# Binding the helical face of a DUF86 protein

A surface that mixes hydrophobic side chains with charged ones poses a chemical problem: a binder must displace water from the oily patches without leaving charges buried and unpaired. The target here, a DUF86 domain-containing protein from Eubacteriales, presents such a surface to a helical minibinder of 93 residues. Nothing below is measured; every structure and outcome is computed.

Target sequence: MTLDEYLKDRDRVAASKYYLVVATEAAIDICNHLAARLAKEAPDSYAECFAILARENIISSTLADRLIRMAKFRNLLIHLYGNVDDRKVHEIICYNLDDLDLYLTELAVLLKIDLP

Starting binder: GPEERARRQSLWLLALMLMLKNLIEGAKRAGDEDYVRLLRFLSSLFSLSFAARILVYPEAARRAQEEFERTGGPERVRARAEEINAERAREAQ

A model of the two together, with the target as the first chain:
């Protein structure tokens, strides 16, 4: 789907914003669960949580930084939903797919979940 | 290209979503409540990531679903999940 096609589909734009919010929340929920289970810590923020996963070598420090930036953008969406540039949303969705893919891959490795 | 990468990623996500469904069932039978909760969080994130593919790359996602079904993907994933579940049950003893 081109940027022009995306911008004209108002339902798809709205769904993309919703996706960013809930996917970020799910990533943080997983992080809090792993911090509690593997490091026995209860982080006070998502930034502290992803940093704990990086410290424990569950994810790279580069990926942790990217997930923190994703969570910051999600906070912007919550507060400025109708005022966010939809072209920026499209761009960030594409980057977040890559970051979420890597997060999911590293978690699958951690849990020894391989695919046939 | 980006479309072909999205197709491959969608195929991977479909396989993992089905894997997690089966691993959750096995974990429930084993009574491993912490593992069930972790697997459910993962399942939610995988499902959301796949939904994002449908939103941005709908043709890639559709083709991945067709390929997964056509190539016997579901049968291979279920078989592997059963092996993992059996292995975890043995380790729990």
């Amino acid at each position: 789907m081109t940027l022009d096609e995306y911008l004209k589909d108002r339902d798809r734009v709205a769904a993309s914003k919703y996706y960013l919010v809930v996917a970020t929340e799910a990533a943080i929920d997983i992080c809090n669960h792993l911090a509690a289970r593997l490091a026995k810590e209860a982080p006070d923020s998502y930034a502290e949580c992803f940093a704990i996963l990086a410290r424990e070598n569950i994810i790279s420090s580069t990926l942790a930084d990217r997930l923190i930036r994703m969570a910051k953008f999600r906070n912007l969406l919550i507060h400025l939903y109708g005022n966010v540039d939809d072209r920026k949303v499209h761009e960030i969705i594409c980057y977040n797919l890559d970051d979420l893919d890597l997060y999911l891959t590293e978690l699958a490795v951690l849990l020894k979940i391989d695919l046939p | 290209g980006p479309e072909e990468r999205a197709r491959r990623q969608s195929l991977w996500l479909l396989a993992l979503m089905l894997m997690l469904k089966n691993l959750i069932e096995g974990a429930k039978r084993a009574g491993d409540e912490d593992y069930v909760r972790l697997l459910r969080f993962l399942s939610s994130l995988f499902s959301l990531s796949f939904a994002a593919r449908i939103l941005v790359y709908p043709e890639a996602a559709r083709r991945a679903q067709e390929e997964f079904e056509r190539t016997g993907g579901p049968e291979r994933v279920r078989a592997r999940a059963e092996e993992i579940n059996a292995e975890r049950a043995r380790e729990a003893q």

Each candidate is made from the reference, meaning the best design so far, and is compared with it. Edits always apply to the binder, and they carry forward only when a candidate becomes the reference.

## The middle and far end of helix 2

Candidate 1 carries L39T+L45V. Binder L39 only grazes target I113, while L45 nestles among target A23, A26, A27, I30, Y103 and L104. Does the pair compromise binding relative to the reference?

Result: Yes, predicted binding is severely compromised, and no reliable bound arrangement emerges. Valine may be too short to fill the hydrophobic pocket around position 45, although L39T could share the blame.

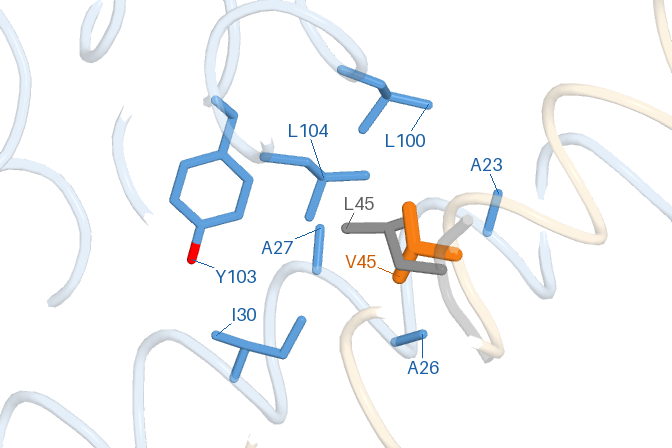
L45V is shown among target A23, A26, A27, I30, L100, Y103 and L104, with the old side chain gray, the new one orange and target residues blue. The close-ups each come from a single predicted structure, whose polar contacts are dashed; some don't hold up in repeat predictions, and the text doesn't count them.

Candidate 2 carries A52W+R53W. Binder A52 rests against target Y19 and L97, while R53 touches target L97 and forms a salt bridge with D101. Do these edits render the binder less effective?

Result: Yes, it is predicted to be far less effective, and it cannot be placed on the target with confidence. Crowding by two large rings and loss of the salt bridge are both plausible causes.

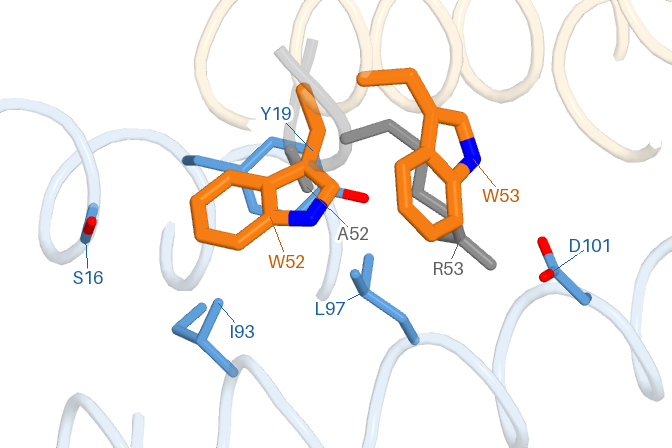
A52W+R53W is shown with target S16, Y19, I93, L97 and D101.

Candidate 3 carries V56E. Binder V56, at the end of helix 2, brushes target M1, I93 and C94. Would you say this edit hurts or helps binding?

Result: It hurts predicted binding greatly, leaving no trustworthy pose. A carboxylate probably pays a high price for shedding water beside these largely nonpolar residues.

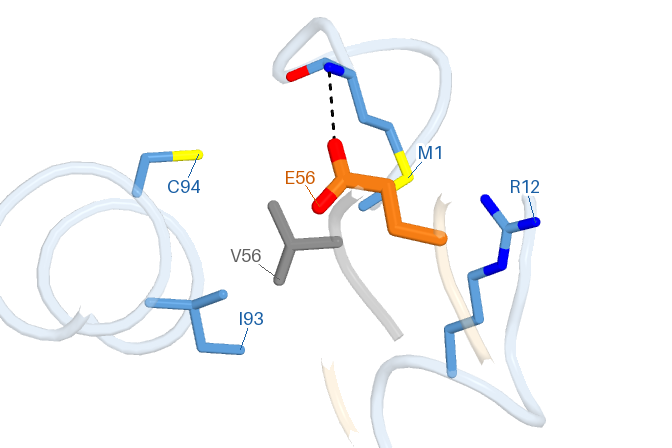
V56E is shown with target M1, R12, I93 and C94.

Candidate 4 carries S44R+L55Q. Binder S44 has no lasting contact with the target, while L55 touches target A15 and makes a backbone hydrogen bond to R12. Do you estimate that the pair improves, impairs or maintains binding?

Result: It likely improves binding, by a large computed margin, and this candidate becomes the reference. Q55 keeps the old contacts and adds target S16 and Y19, while R44 skims target V22, A26 and D29. Elsewhere, binder Q9 gains a hydrogen bond to target D101. Glutamine may suit its partly polar surroundings better than leucine, but this pair alone cannot assign the credit.

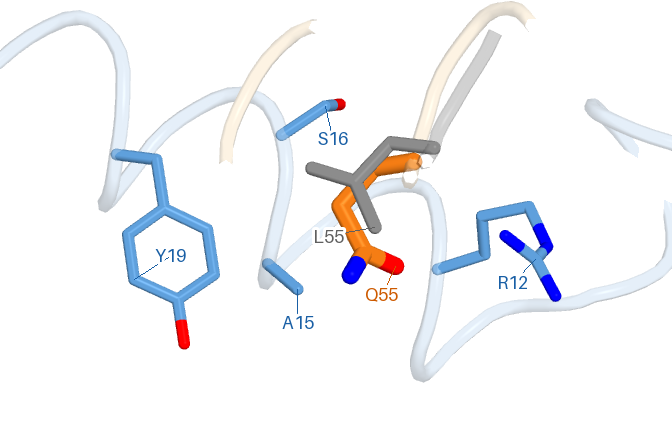
L55Q is shown with target R12, A15, S16 and Y19.

Candidate 5 carries A52L+V56M. In the reference, binder A52 lies against target Y19, and V56 against target L97. Is this an upgrade for binding?

Result: No, it is a predicted downgrade. L52 reaches target S16, Y19, L20 and L97, and M56 reaches target Y6, H90, I93 and L97. However, distant contacts disappear, including that of binder L42 with target I30. The combined bulk may shift how the helix sits.

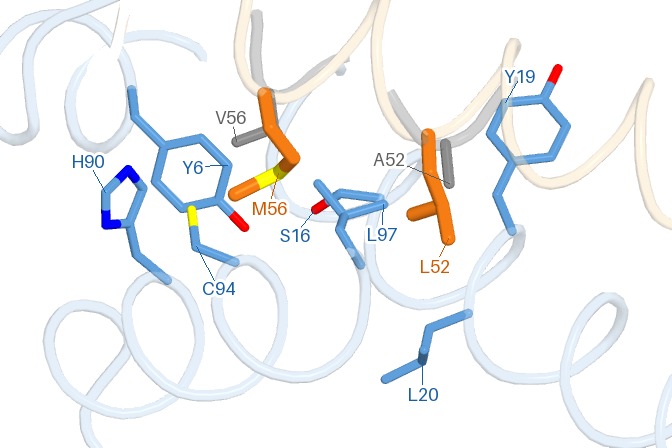
A52L+V56M is shown with target Y6, S16, Y19, L20, H90, C94 and L97.

Candidate 6 carries Q55D+V56A. Binder Q55 has its backbone hydrogen bond to target R12 and touches A15, S16 and Y19, while V56 meets target L97. Do these edits compromise binding?

Result: Yes, heavily in the prediction, which yields no dependable complex. Both side chains become shorter and may no longer reach their partners, and aspartate also favors a helix less than glutamine does.

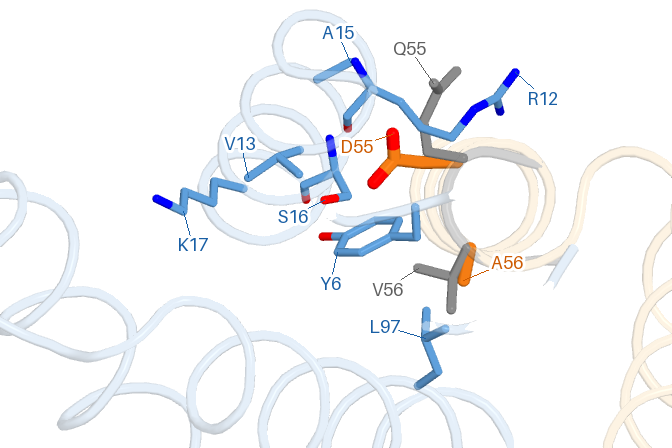
Q55D+V56A is laid onto the earlier design's pose, beside target Y6, R12, V13, A15, S16, K17 and L97.

Candidate 7 carries F41S+Q55R. Binder F41 covers target D29, I30 and H33, and Q55 occupies the patch around target R12. Does the pair render the binder less effective?

Result: Yes, it is modelled as much less effective. S41 retains only target I30, and R55 makes no stable contact. Removing the ring probably uncovers useful surface, while arginine may be repelled by target R12. The two effects cannot be separated here.

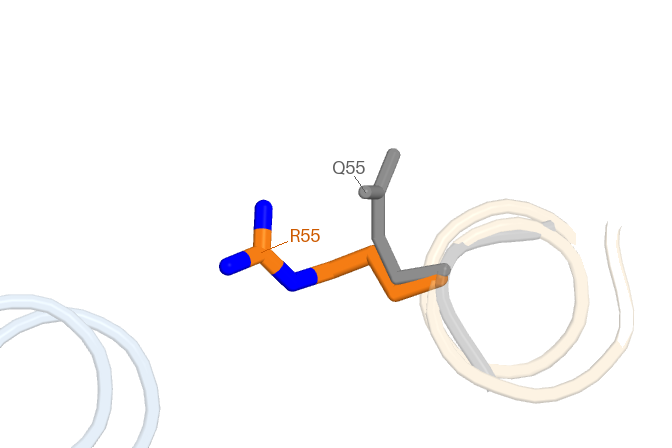
Q55R is shown with the old binder laid onto the new pose, where no target residue is near enough to draw.

Candidate 8 carries Q55L, which returns the residue beside target R12, A15, S16 and Y19 to leucine while keeping binder R44. Does this hurt or help binding?

Result: It hurts, and the predicted loss is large. L55 keeps the backbone hydrogen bond and touches the same patch, so its contacts do not explain the drop, though binder V56 and P58 lose their hold on target L97 and R12, respectively. This single edit shows that glutamine matters in its own right, perhaps because a polar tip is more comfortable near target R12 and S16.

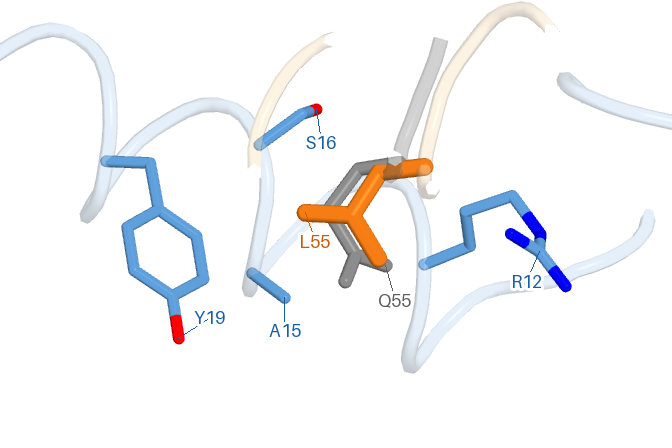
Q55L is shown with target R12, A15, S16 and Y19.

## Arginines near the starts of helices 1 and 2

Candidate 9 carries R37Y. Binder R37, early in helix 2, leans on target H33. Would you expect this edit to improve, impair or maintain binding?

Result: It is expected to impair binding sharply. Y37 hardly reaches target H33, and binder Q9 and W12 lose contact with target D101 and L104, respectively. A rigid ring may be unable to follow the surface as flexible arginine does.

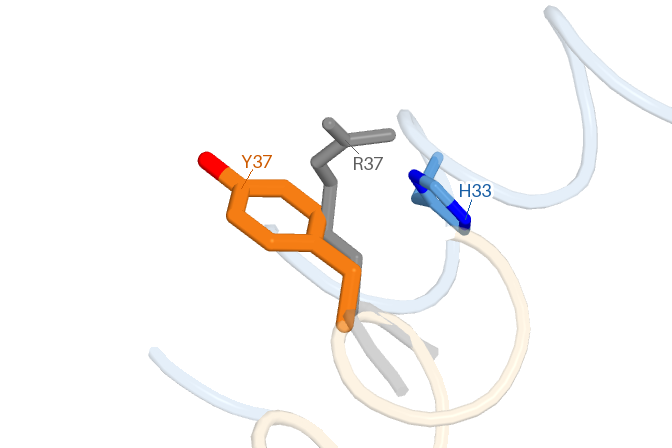
R37Y is shown with target H33.

Candidate 10 carries R5P. Binder R5, in helix 1, forms a salt bridge with target D98. Is this edit an upgrade over the reference?

Result: No, it is a steep downgrade in predicted binding. P5 has no persistent contact with the target. The missing charge pair is a likely cause, and proline, which lacks a backbone NH, may also disturb the helix.

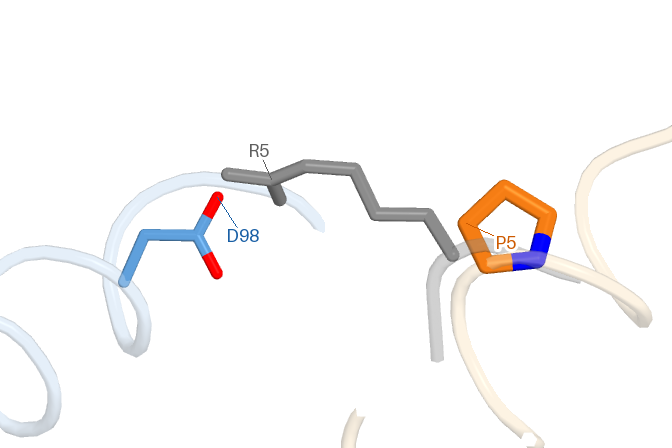
R5P is shown with target D98.

## The central face of helix 2

Candidate 11 carries L48A+S49V. Binder L48 sits on target V22 and A23, while S49 lies just within reach of target A23, L97, L100, D101 and L104. Does the pair compromise binding?

Result: No, it is a predicted improvement and becomes the reference. A48 still touches target V22 and A23, and V49 settles against target L97 and L100. Binder W12 also trades target T105 and L115 for D101 and P116. Valine plausibly suits the leucine patch better than a hydroxyl does, though neither edit is tested alone.

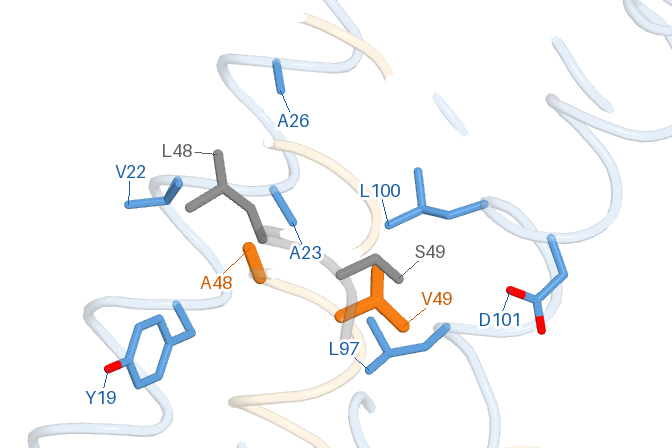
L48A+S49V is shown with target Y19, V22, A23, A26, L97, L100 and D101.

Candidate 12 carries F46A. Binder F46 presses against target L100, D101 and L104. Does this edit render the binder less effective?

Result: No, it is predicted to be more effective, and F46A joins the reference. A46 touches only target L104, but binder W12 returns to target T105 and L115, and binder M19 regains target I113. Removing the ring may relieve crowding and let helix 1 settle.

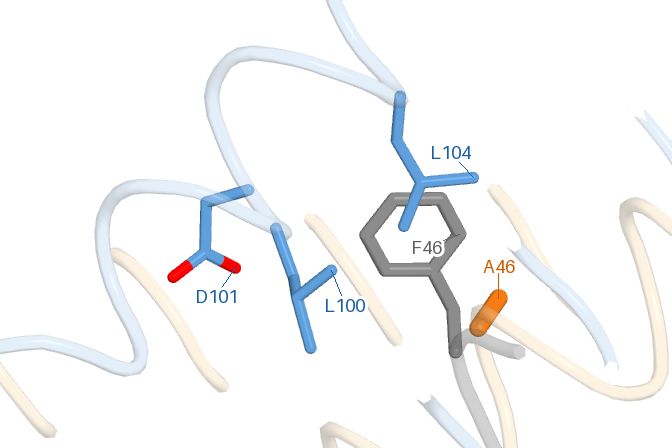
F46A is shown with target L100, D101 and L104.

Candidate 13 carries L42W+A52W. Binder L42 contacts target I30 and L107, and A52 now contacts target L97. Do the two tryptophans hurt or help binding?

Result: They hurt computed binding badly. W42 leaves target I30 and lies on L107, A108, L111 and I113, while W52 spreads across a patch including target Y19, L20, I93 and L100. Binder L45, V49 and Q55 each lose a contact, suggesting that the rings gain surface by displacing their neighbors.

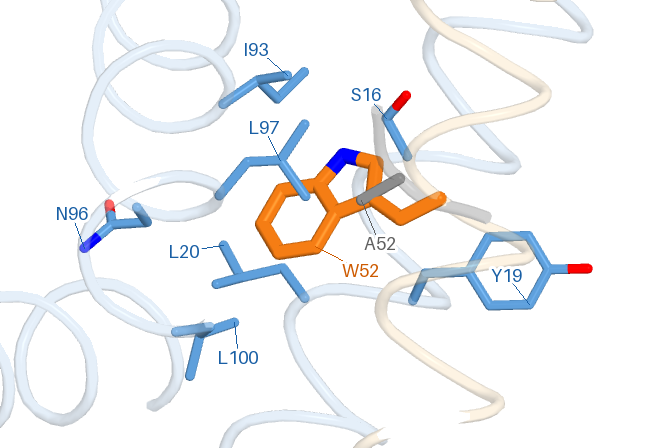
A52W is shown with target S16, Y19, L20, I93, N96, L97 and L100.

## The ends and flanks of helix 2

Candidate 14 carries Y35L+L38I. Binder Y35 makes glancing contact with target I113, and L38 rests on target H33, L34 and L111. Do you estimate that the pair improves, impairs or maintains binding?

Result: It roughly maintains predicted binding, so the reference stays. L35 has no regular partner, and I38 touches target I30, H33 and L34, while binder L42 picks up target L111. The hydrophobic coverage seems simply to be redistributed.

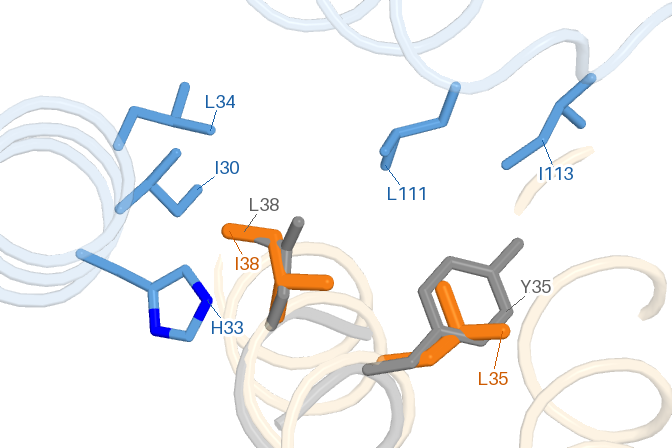
Y35L+L38I is shown with target I30, H33, L34, L111 and I113.

Candidate 15 carries Q55E+V56L. Binder Q55 touches target R12, A15 and S16, with its backbone hydrogen bond intact, and V56 now meets target Y6, H90 and I93. Is this an upgrade?

Result: No, it is a sideways move in predicted binding and is not kept. E55 adds a salt bridge to target R12 and contact with Y19, while L56 retains only target Y6. Glutamate preserves glutamine's length and polar tip, which may explain the tolerance, although a gain at one position could mask a loss at the other.

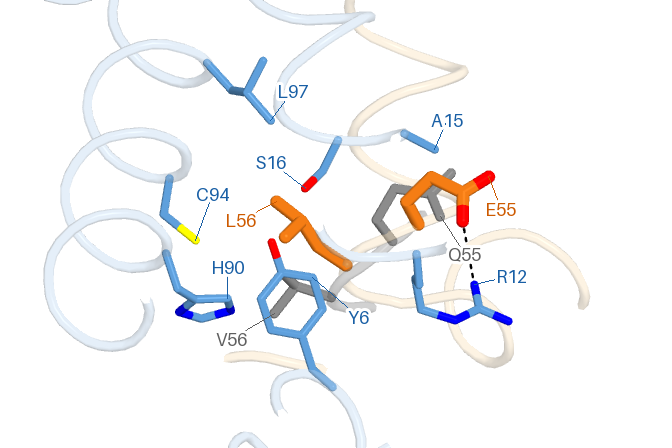
Q55E+V56L is shown with target Y6, R12, A15, S16, H90, C94 and L97.

Candidate 16 carries R44I+I54V. Binder R44 lies along target V22 and A26, and I54 makes a backbone hydrogen bond to target R12. Do these edits compromise binding?

Result: No, modelled binding about matches the reference, which stays in place. I44 keeps target A26, and V54 only brushes target R12. Neither original side chain appears essential.

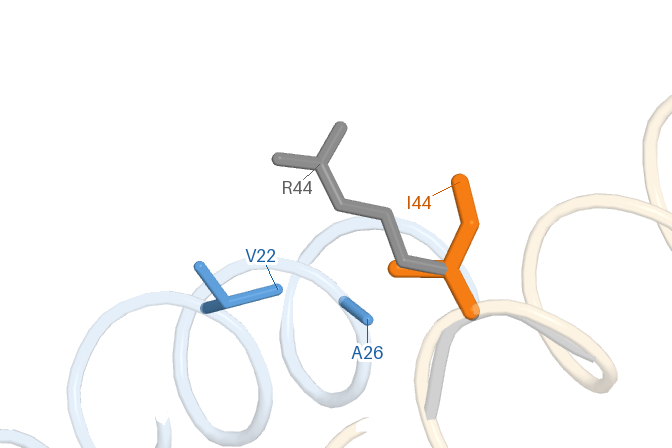
R44I is shown with target V22 and A26.

Candidate 17 carries A52L alone, replacing the binder alanine that touches target L97. Does it render the binder less effective?

Result: No, it is predicted to be about equally effective, and the reference is unchanged. L52 adds target S16, Y19, L20 and I93, while binder Q55 loses target A15. Leucine apparently fits without benefit. This casts suspicion on V56M, or on the combination, in candidate 5, although the reference has changed since then.

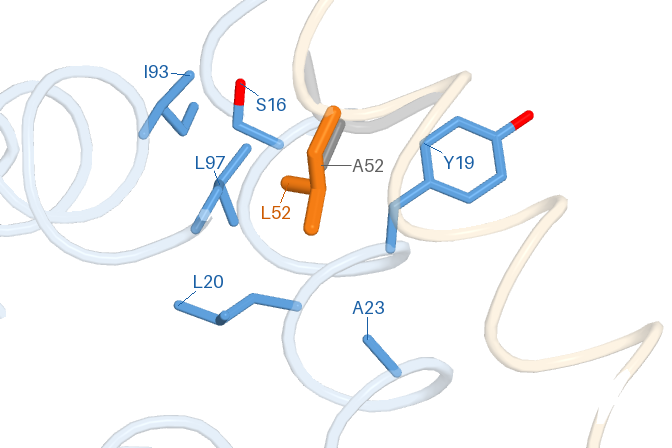
A52L is shown with target S16, Y19, L20, A23, I93 and L97.

## The whole interface

The best design is candidate 12, which combines S44R+F46A+L48A+S49V+L55Q. It is predicted to bind far better than the start, with a confidently modelled interface.

Final binder: GPEERARRQSLWLLALMLMLKNLIEGAKRAGDEDYVRLLRFLSRLASAVFAARIQVYPEAARRAQEEFERTGGPERVRARAEEINAERAREAQ

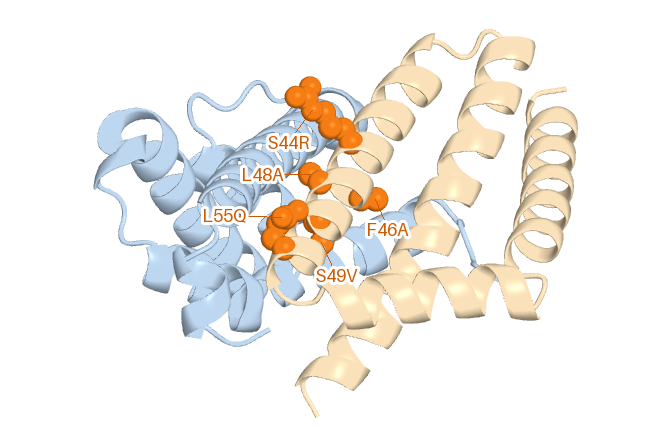
The final complex is shown with the target pale blue, the binder pale orange and the side chains that differ from the start as orange spheres.

The predictions favor a hydrophobic stripe along binder helix 2, with L38, F41, L42 and L45 covering the region around target I30, and V49 meeting target L97 and L100. Small residues suit the positions alongside: alanine beats phenylalanine at 46, works at 48 together with V49, and suffices at 52. On helix 1, binder W12 and M19 extend the coverage toward target I113 and L115.

Around this stripe, the predictions favor matched polar groups. Binder R5 and R53 face the acidic patch at target D98 and D101, binder R80 pairs with target D114, and binder R37 lies on target H33. Position 55 does best with a polar side chain of glutamine's length near target R12, and position 56 with a modest hydrophobic one such as valine. Positions 35, 44 and 54 appear more forgiving.

The single changes to avoid are proline at 5, tyrosine at 37, leucine at 55 and glutamate at 56. On the less certain evidence of paired edits, the predictions also disfavor shrinking F41 or L45, placing aspartate or arginine at 55, and crowding helix 2 with tryptophans.